An antibody Fv modelled against a cold-shock DNA-binding domain protein

The starting design is an antibody Fv that sits across a short helix, and the neighbouring strands and loops, of a cold-shock DNA-binding domain protein from Alphaproteobacteria. All structures and mutational effects here are computed predictions, not measurements.

Target: MTIGTVKFFNTDKGYGFIAPENGGNDSFVHFSAVQQAGMATLSKDQRLSYEVETDRRGKQSAINLASA

Starting design: VH: EVQLLESGGGLVQPGGSLRLSCAASGFTFSKYILSWVRQAPGKGLEWVSSINGGSSNIYYADSVKGRFTISRDNSKNTLYLQMNSLRAEDTAVYYCAREPRPLSSDPSDGDVWGQGTTVTVSS VL: QAVLTQPASLSASPGASASLTCTLRSGIRVRLYYIYWYQQKPGSPPQYLLRYLSDDYKQQGSGVPSRFSGSKDASANAGILLISGLQSEDEADYYCMIWYNGAQVFGGGTKLTVL

Co-folded model of the target and the binder:
């Protein structure tokens, strides 16, 4: 489990990035993960808990989002 | 092998209660979103409720809000559905489902369904 | 207006291809959603076939043959399940699903007949 804040979320492209609060690489977050978390969208600076998974392209992605 | 096994269905009168269980094995239970999905006789699929690994994100279909409670016990690898104030329209086969890991392309992280347990609400 | 709309039935010949559609309601853009597909045979639970967001983000279900594939038709605002090389065992009900605001929303299902 990782805690971080939303850097941005682009609703037209359906993705954004989350910066971990303890440092490290930003995590990609897709709109589908936001919808599965019951959230309509994400806002800049929103604080979240999440897990990081590596997708088939080797990209680290945020999943299991929850309000922190 | 990933397995989900529902139990606790039966015949109950309107206004009654039942508690469904779903025993899970073959995967790290606490890492997955779990859902209950039901199917009335001769009808399509209807989502009932979902719960995340930490039980911090819990959602219900409008048709069951206030009457049904989803919960999980990660130490026992078990998902529950407490159904109160049952109605005739709650008659269905109830399926337990493991949701795929978001954004995974690995088939082993895919969606898995149990065999279902039948709930009949009848006078 | 239903969130997801599927035709009630579809017929196709053995060895041919079937294209099953799952149309999203106006205002819900198909491009942004994983479209999940399930097969259900009489007397059996639904089985996960696959989900498709894009060619870079898709997932085949365990043991599901590659002749099952997903795609999208953006102009029709629809997800597509393509079944090639149809076999008699492909005769079943097919459901699509999306996660929409914390809920799973299913289509009404398509009965595929292989004649």
């Amino acid at each position: 489990m990782t805690i971080g804040t939303v850097k941005f979320f682009n609703t037209d492209k359906g993705y954004g990035f989350i910066a971990p609060e303890n440092g490290g690489n930003d995590s990609f977050v897709h709109f589908s993960a936001v919808q599965q978390a019951g959230m309509a969208t994400l806002s800049k600076d929103q604080r979240l808990s999440y897990e990081v998974e590596t997708d088939r392209r080797g990209k680290q992605s945020a999943i299991n989002l929850a309000s922190a | 092998e990933v397995q989900l096994l529902e139990s606790g269905g039966g015949l109950v009168q309107p206004g009654g209660s039942l508690r469904l269980s779903c025993a899970a094995s073959g995967f790290t239970f606490s890492k997955y979103i779990l859902s209950w999905v039901r199917q009335a006789p001769g009808k399509g699929l209807e989502w009932v409720s979902s719960i995340n690994g930490g039980s911090s994100n819990i959602y219900y279909a409008d048709s069951v809000k206030g009457r049904f409670t989803i919960s999980r016990d990660n130490s026992k690898n078990t998902l529950y559905l407490q159904m109160n104030s049952l109605r005739a329209e709650d008659t269905a086969v109830y399926y337990c489902a493991r949701e795929p890991r978001p954004l995974s392309s690995d088939p082993s992280d895919g969606d898995v369904w149990g065999q279902g347990t039948t709930v009949t609400v009848s006078s | 207006q239903a969130v997801l709309t599927q035709p009630a039935s579809l017929s196709a010949s053995p060895g041919a291809s079937a294209s099953l559609t799952c149309t999203l309601r106006s205002g819900i853009r198909v491009r942004l959603y994983y479209i999940y597909w399930y097969q259900q045979k009489p007397g059996s639970p639904p089985q996960y076939l696959l989900r498709y967001l894009s060619d870079d983000y898709k997932q085949q279900g365990s043991g599901v043959p590659s002749r099952f594939s997903g795609s999208k038709d953006a102009s029709a605002n629809a997800g597509i399940l393509l079944i090639s090389g149809l076999q008699s065992e492909d005769e079943a009900d097919y459901y699509c699903m999306i996660w929409y605001n914390g809920a799973q929303v299913f289509g009404g299902g398509t009965k595929l007949t292989v004649l």

Numbering is sequential along each chain; binder residues carry VH or VL, and all others are the target's. On the helix, VL Leu32, VL Tyr33, VL Tyr34 and VL Trp99 cover Phe31, Ser32, Gln35 and Gln36. CDR-H3 reaches the strands at His30, Glu53 and Ile63, while CDR-H2 meets Ala37 and Leu65. Each step mutates the parent sequence, meaning the best design so far.

Step 1 is VH L103G, which removes a CDR-H3 side chain resting on His30. Predicted binding is reduced, and the mutation is dropped. The complex has no reliable pose, so contacts cannot explain the result, though glycine may loosen the loop.

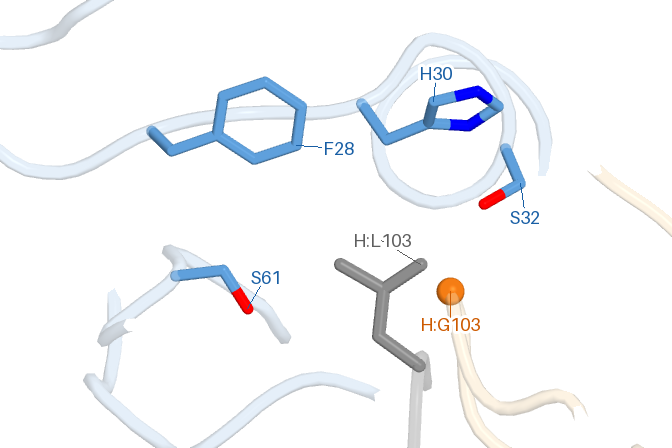
VH L103G near target Phe28 and His30, with the old side chain gray, the new orange and target residues blue. Dashes in these pictures mark polar contacts in a single prediction; the text goes by what most predictions agree on, which may be fewer bonds.

Step 2, VL L32R, replaces the CDR-L1 leucine lying against Phe31. It is predicted to impair binding, and the leucine stays. The Fv cannot be placed with confidence, but a charged side chain is plausibly a poorer partner for this aromatic patch.

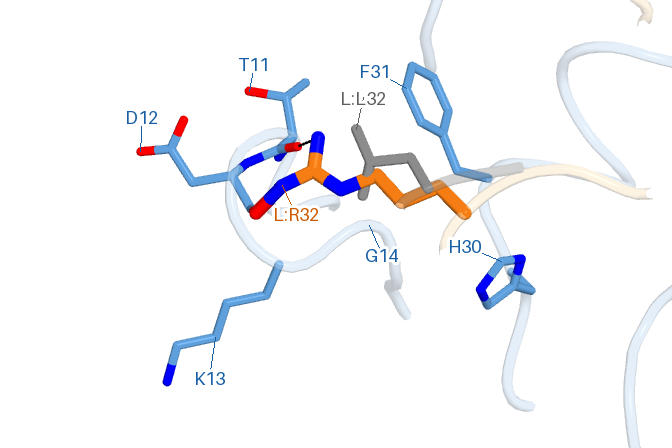
VL L32R near target Asp12, Lys13 and Phe31.

Step 3, VH P102L, changes the CDR-H3 proline that touches Ile63. Predicted binding is greatly improved, and this becomes the parent sequence. The leucine keeps Ile63 and adds Ser32 and Ala33, probably filling space between strand and helix. Nearby, Gln36 trades its hydrogen bond with VL Tyr36 for one with VH Glu99, and VL Arg29 shifts from the backbone of Asp12 to that of Thr11.

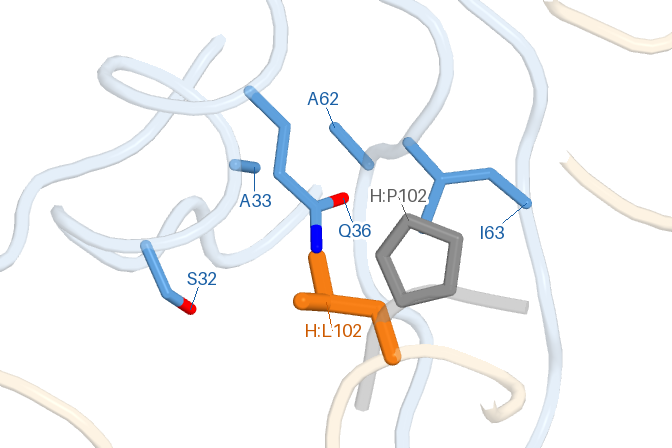
VH P102L among target Ser32, Ala33 and Ile63.

In step 4, VH E99A removes the carboxylate now bonded to Gln36. Predicted binding is essentially unchanged, so the parent sequence stands. Alanine makes no steady contact, which suggests that the hydrogen bond adds little net benefit.

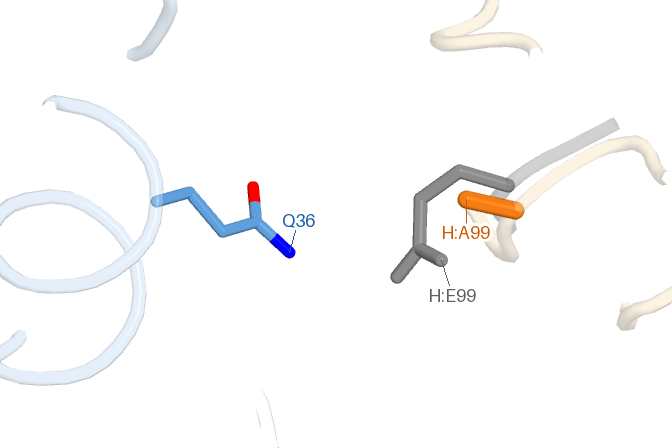
VH E99A beside target Gln36.

Step 5, VL Y100S, shrinks a CDR-L3 tyrosine that only grazes Gln35. This leaves predicted binding about the same and is not kept. Serine grazes Gln35 too, so the ring seems dispensable. Other contacts shuffle, with VH Leu103 leaving Phe28 and His30 and VH Ile33 meeting Gln36.

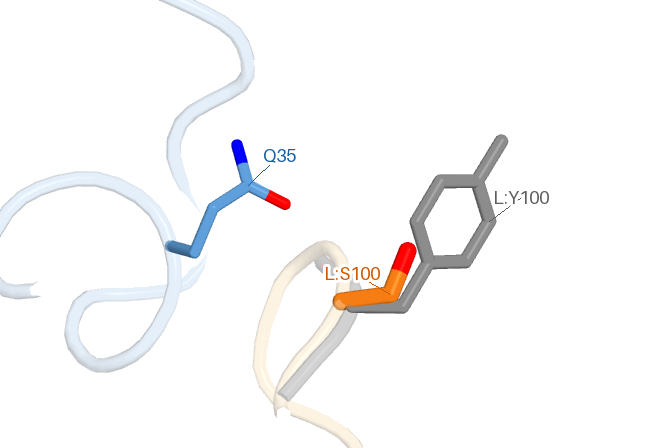
VL Y100S beside target Gln35.

Step 6 is VH E99Q/L103G. In the parent sequence, the glutamate bonds to Gln36 and the leucine lies on Phe28 and His30. Predicted binding is sharply reduced, and both mutations are discarded. Glutamine finds no steady partner, while glycine forms a main-chain hydrogen bond with Asp55. VH Leu102 loses Ile63, and VH Asp109 approaches the like-charged Glu53. A rearranged CDR-H3 is the likely cause, though the two mutations' shares cannot be separated.

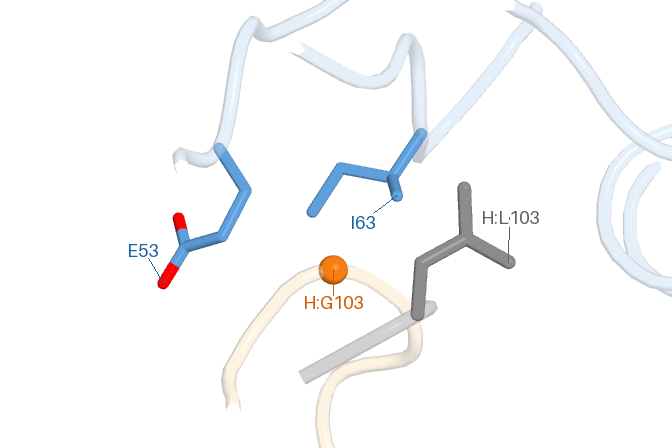
VH L103G near target Glu53 and Ile63, with the old binder laid onto the new pose.

Step 7, VH N57W/VL Y34N, alters a CDR-H2 asparagine bonded to the Leu65 backbone and a CDR-L1 tyrosine covering Ser32. The pair is predicted to impair binding and is set aside. Tryptophan keeps the Leu65 bond, but the new asparagine hardly reaches Ser32, and CDR-H3 loses contacts with Phe28, His30 and Gln36. Thinner cover on the helix may be responsible, as may the added bulk.

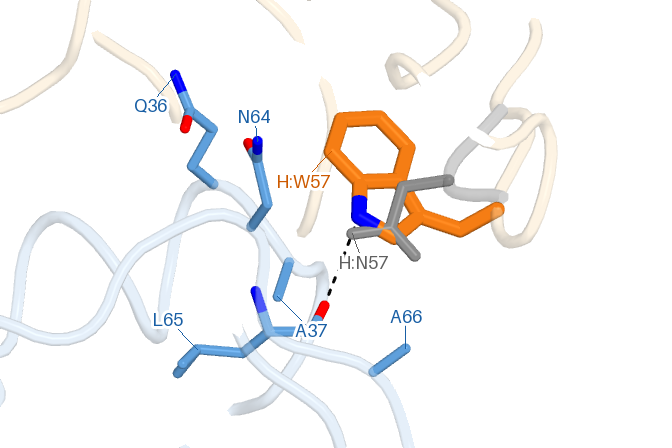
VH N57W near target Asn64, Leu65 and Ala66.

Step 8, VH Y59S, takes away a CDR-H2 tyrosine that lies over Ala37 and Gly38 and bonds to the Ala37 backbone. Predicted binding is roughly unchanged, and the parent sequence is retained. Serine has no lasting contact, so this convincing-looking interaction at the helix end apparently contributes little.

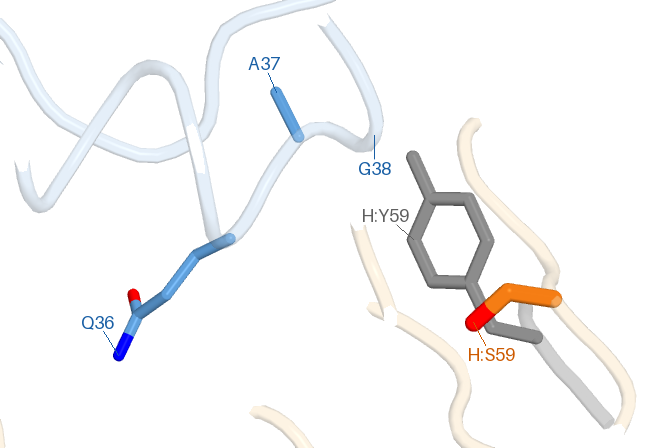
VH Y59S near target Ala37 and Gly38.

In step 9, VH L102I swaps the leucine on Ser32, Ala33 and Ile63 for its isomer. Predicted binding is reduced, so leucine remains. Isoleucine touches the same residues, leaving the loss unexplained by contacts. Branching next to the backbone may fit this spot less comfortably.

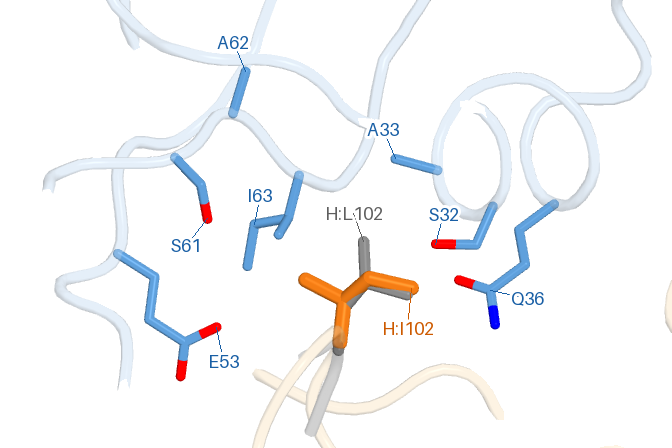
VH L102I among target Ser32, Ala33 and Ile63.

Step 10, VL R31Y/L53I, replaces a CDR-L1 arginine bonded to the Asp12 backbone and a CDR-L2 leucine against His30. Together they are predicted to impair binding, and neither is kept. Each new side chain only brushes the old partner. The lost hydrogen bond, the looser packing or both could account for this.

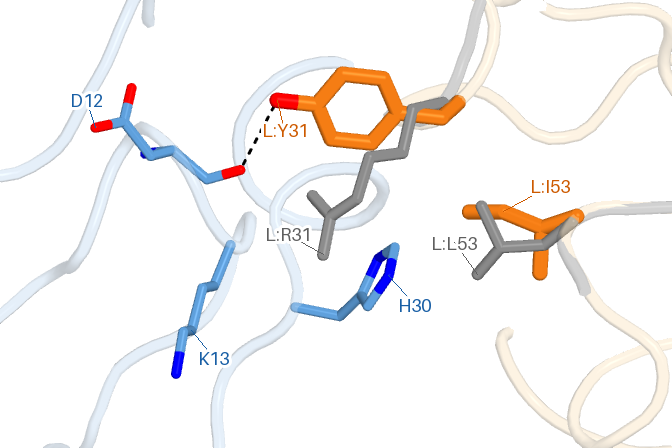
VL R31Y/L53I near target Asp12, Lys13 and His30.

Step 11 is VH L103G/VL R29K. The leucine sits on Phe28 and His30, while the CDR-L1 arginine bonds to the Thr11 backbone and forms a salt bridge with Asp12. Predicted binding is reduced, and the parent sequence stands. Lysine preserves the charge but holds neither partner, perhaps for want of arginine's broad hydrogen-bonding head. Glycine merely skims Glu53 and Ile63, and VH Leu102 again loses Ile63, hinting that VH Leu103 helps position its neighbour.

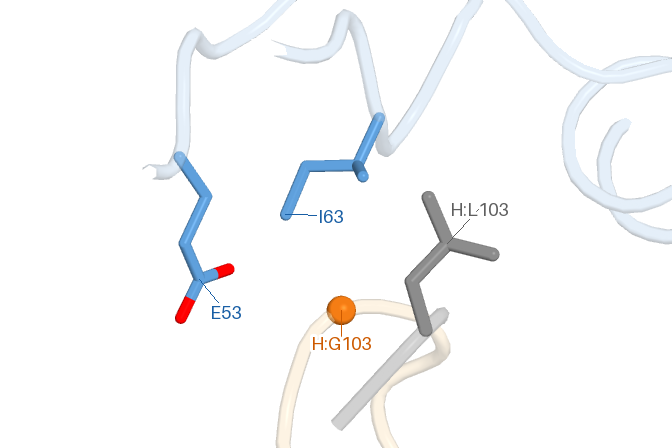
VH L103G beside target Glu53 and Ile63, with the old binder superposed on the new pose.

Step 12, VH R101N/D106Q, neutralises two CDR-H3 residues that form salt bridges with Glu53 and Arg56, respectively. The combination is predicted to impair binding and is dropped. Asparagine manages a hydrogen bond to Glu53, glutamine holds nothing steadily, and VH Leu102 moves from Ile63 toward Gln36. The charge pairs may help anchor the loop, though neither is tested alone.

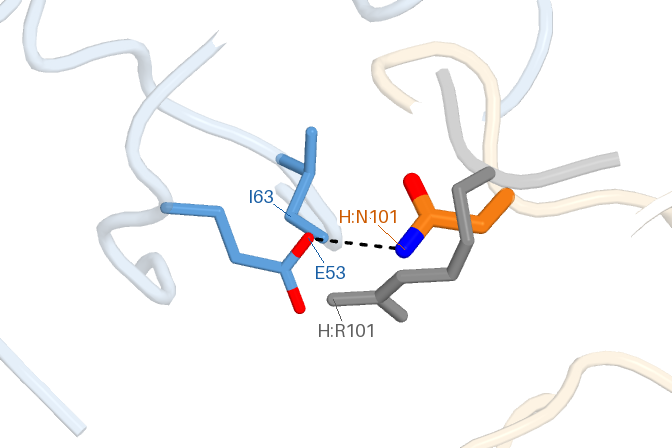
VH R101N near target Glu53 and Ile63.

Step 13 is VL D56E/N101L. The CDR-L2 aspartate, paired with Arg57 at the start, has no steady contact in the parent sequence, and the CDR-L3 asparagine bonds to Gln35 through its backbone. Predicted binding is improved, and both mutations are carried forward. The glutamate is also unengaged, whereas leucine keeps the backbone bond and adds packing against Ala40. That nonpolar contact is the likelier explanation, but the mutations are not separated.

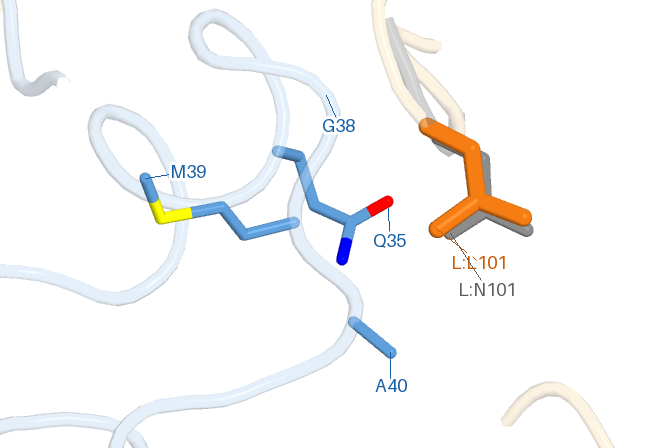
VL N101L near target Gln35 and Ala40.

Step 14, VH K31R, changes a CDR-H1 lysine that has no stable contact in the parent sequence. Predicted binding is effectively unchanged, and lysine stays. Arginine finds no partner either, as might be expected at the rim of an interface.

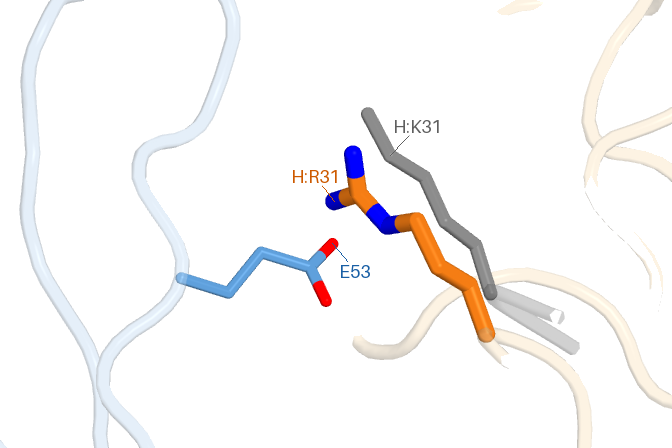
VH K31R with target Glu53.

In step 15, VH S56T adds a methyl group to a CDR-H2 serine that does not engage the target. Predicted binding is much the same, so the mutation is not adopted. Threonine is probably too far away to matter.

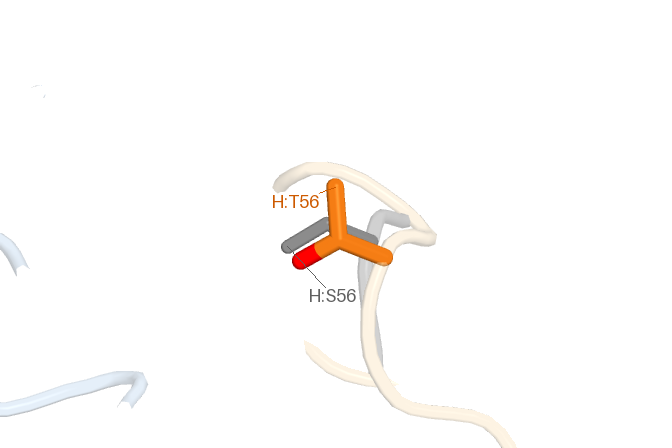
VH S56T, with no target residue close enough to draw.

Step 16, VL Y33Q/L101V, replaces the tyrosine on Phe31 and Gln35 and the leucine that touches Ala40 and bonds to Gln35. It is predicted to impair binding severely and is discarded. Glutamine scarcely meets the tyrosine's partners, while valine keeps the backbone bond but touches Gly38 instead of Ala40. VH Glu99 also loses Gln36, and VH Leu103 loses His30. Reduced aromatic cover and shorter reach may both contribute.

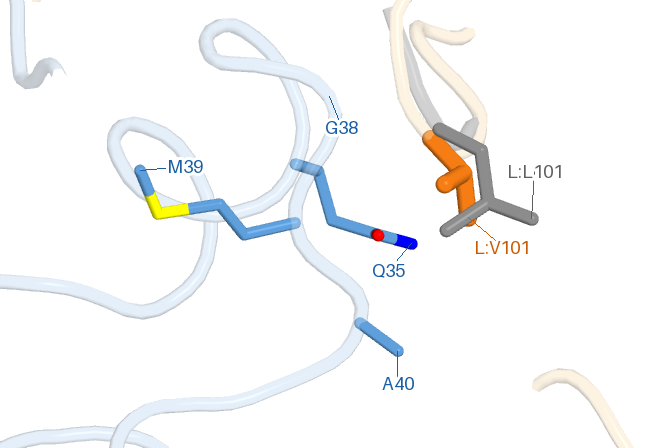
VL L101V near target Gln35, Gly38 and Ala40.

Step 17, VL Y100H, returns to the tyrosine that grazes Gln35. Predicted binding is about unchanged, and tyrosine is retained. Histidine gains a hydrogen bond to Gln35, perhaps only replacing one that water would supply.

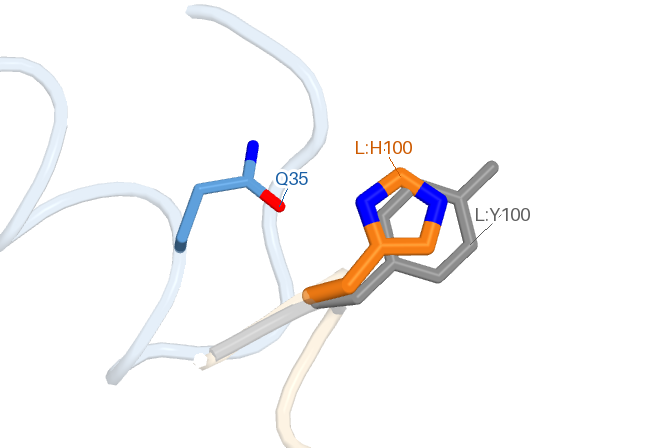
VL Y100H beside target Gln35.

The best design carries VH P102L and VL D56E/N101L. Its modelled interface is confident, and its predicted binding is greatly improved over the start.

Final design: VH: EVQLLESGGGLVQPGGSLRLSCAASGFTFSKYILSWVRQAPGKGLEWVSSINGGSSNIYYADSVKGRFTISRDNSKNTLYLQMNSLRAEDTAVYYCAREPRLLSSDPSDGDVWGQGTTVTVSS VL: QAVLTQPASLSASPGASASLTCTLRSGIRVRLYYIYWYQQKPGSPPQYLLRYLSDEYKQQGSGVPSRFSGSKDASANAGILLISGLQSEDEADYYCMIWYLGAQVFGGGTKLTVL

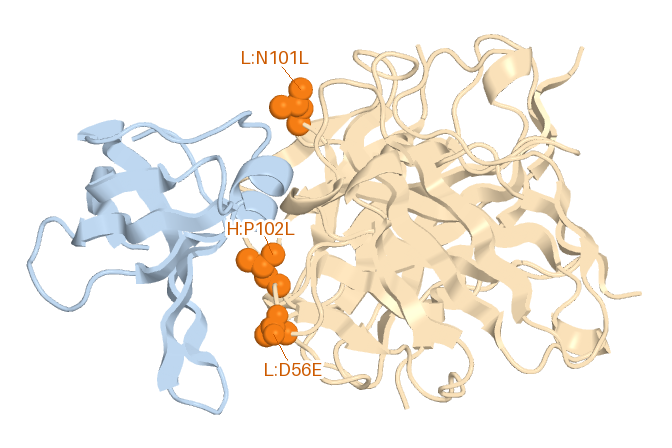
The final complex, with the target pale blue, the binder pale orange and side chains that differ from the start as orange spheres.

Against this target, the predictions favor well-fitted nonpolar cover on and around the helix. The clearest case is VH 102, where leucine spans Ser32, Ala33 and Ile63 and outperforms both proline and isoleucine. They also favor leucine over glycine at VH 103, beside His30, and over arginine at VL 32, against Phe31. Paired mutations give less certain support to leucine at VL 101 and VL 53, tyrosine at VL 33 and VL 34, arginine at VL 29 and VL 31 near Asp12, and the charges of VH Arg101 and VH Asp106.

VH 31, VH 56, VH 59, VH 99 and VL 100 tolerate the single substitutions tried, and gaining or losing one hydrogen bond need not shift predicted binding. What the predictions disfavor is loosening CDR-H3, neutralising its charge pairs together, putting charge against Phe31, and trading the contacting leucines and CDR-L1 tyrosines for beta-branched or smaller polar side chains.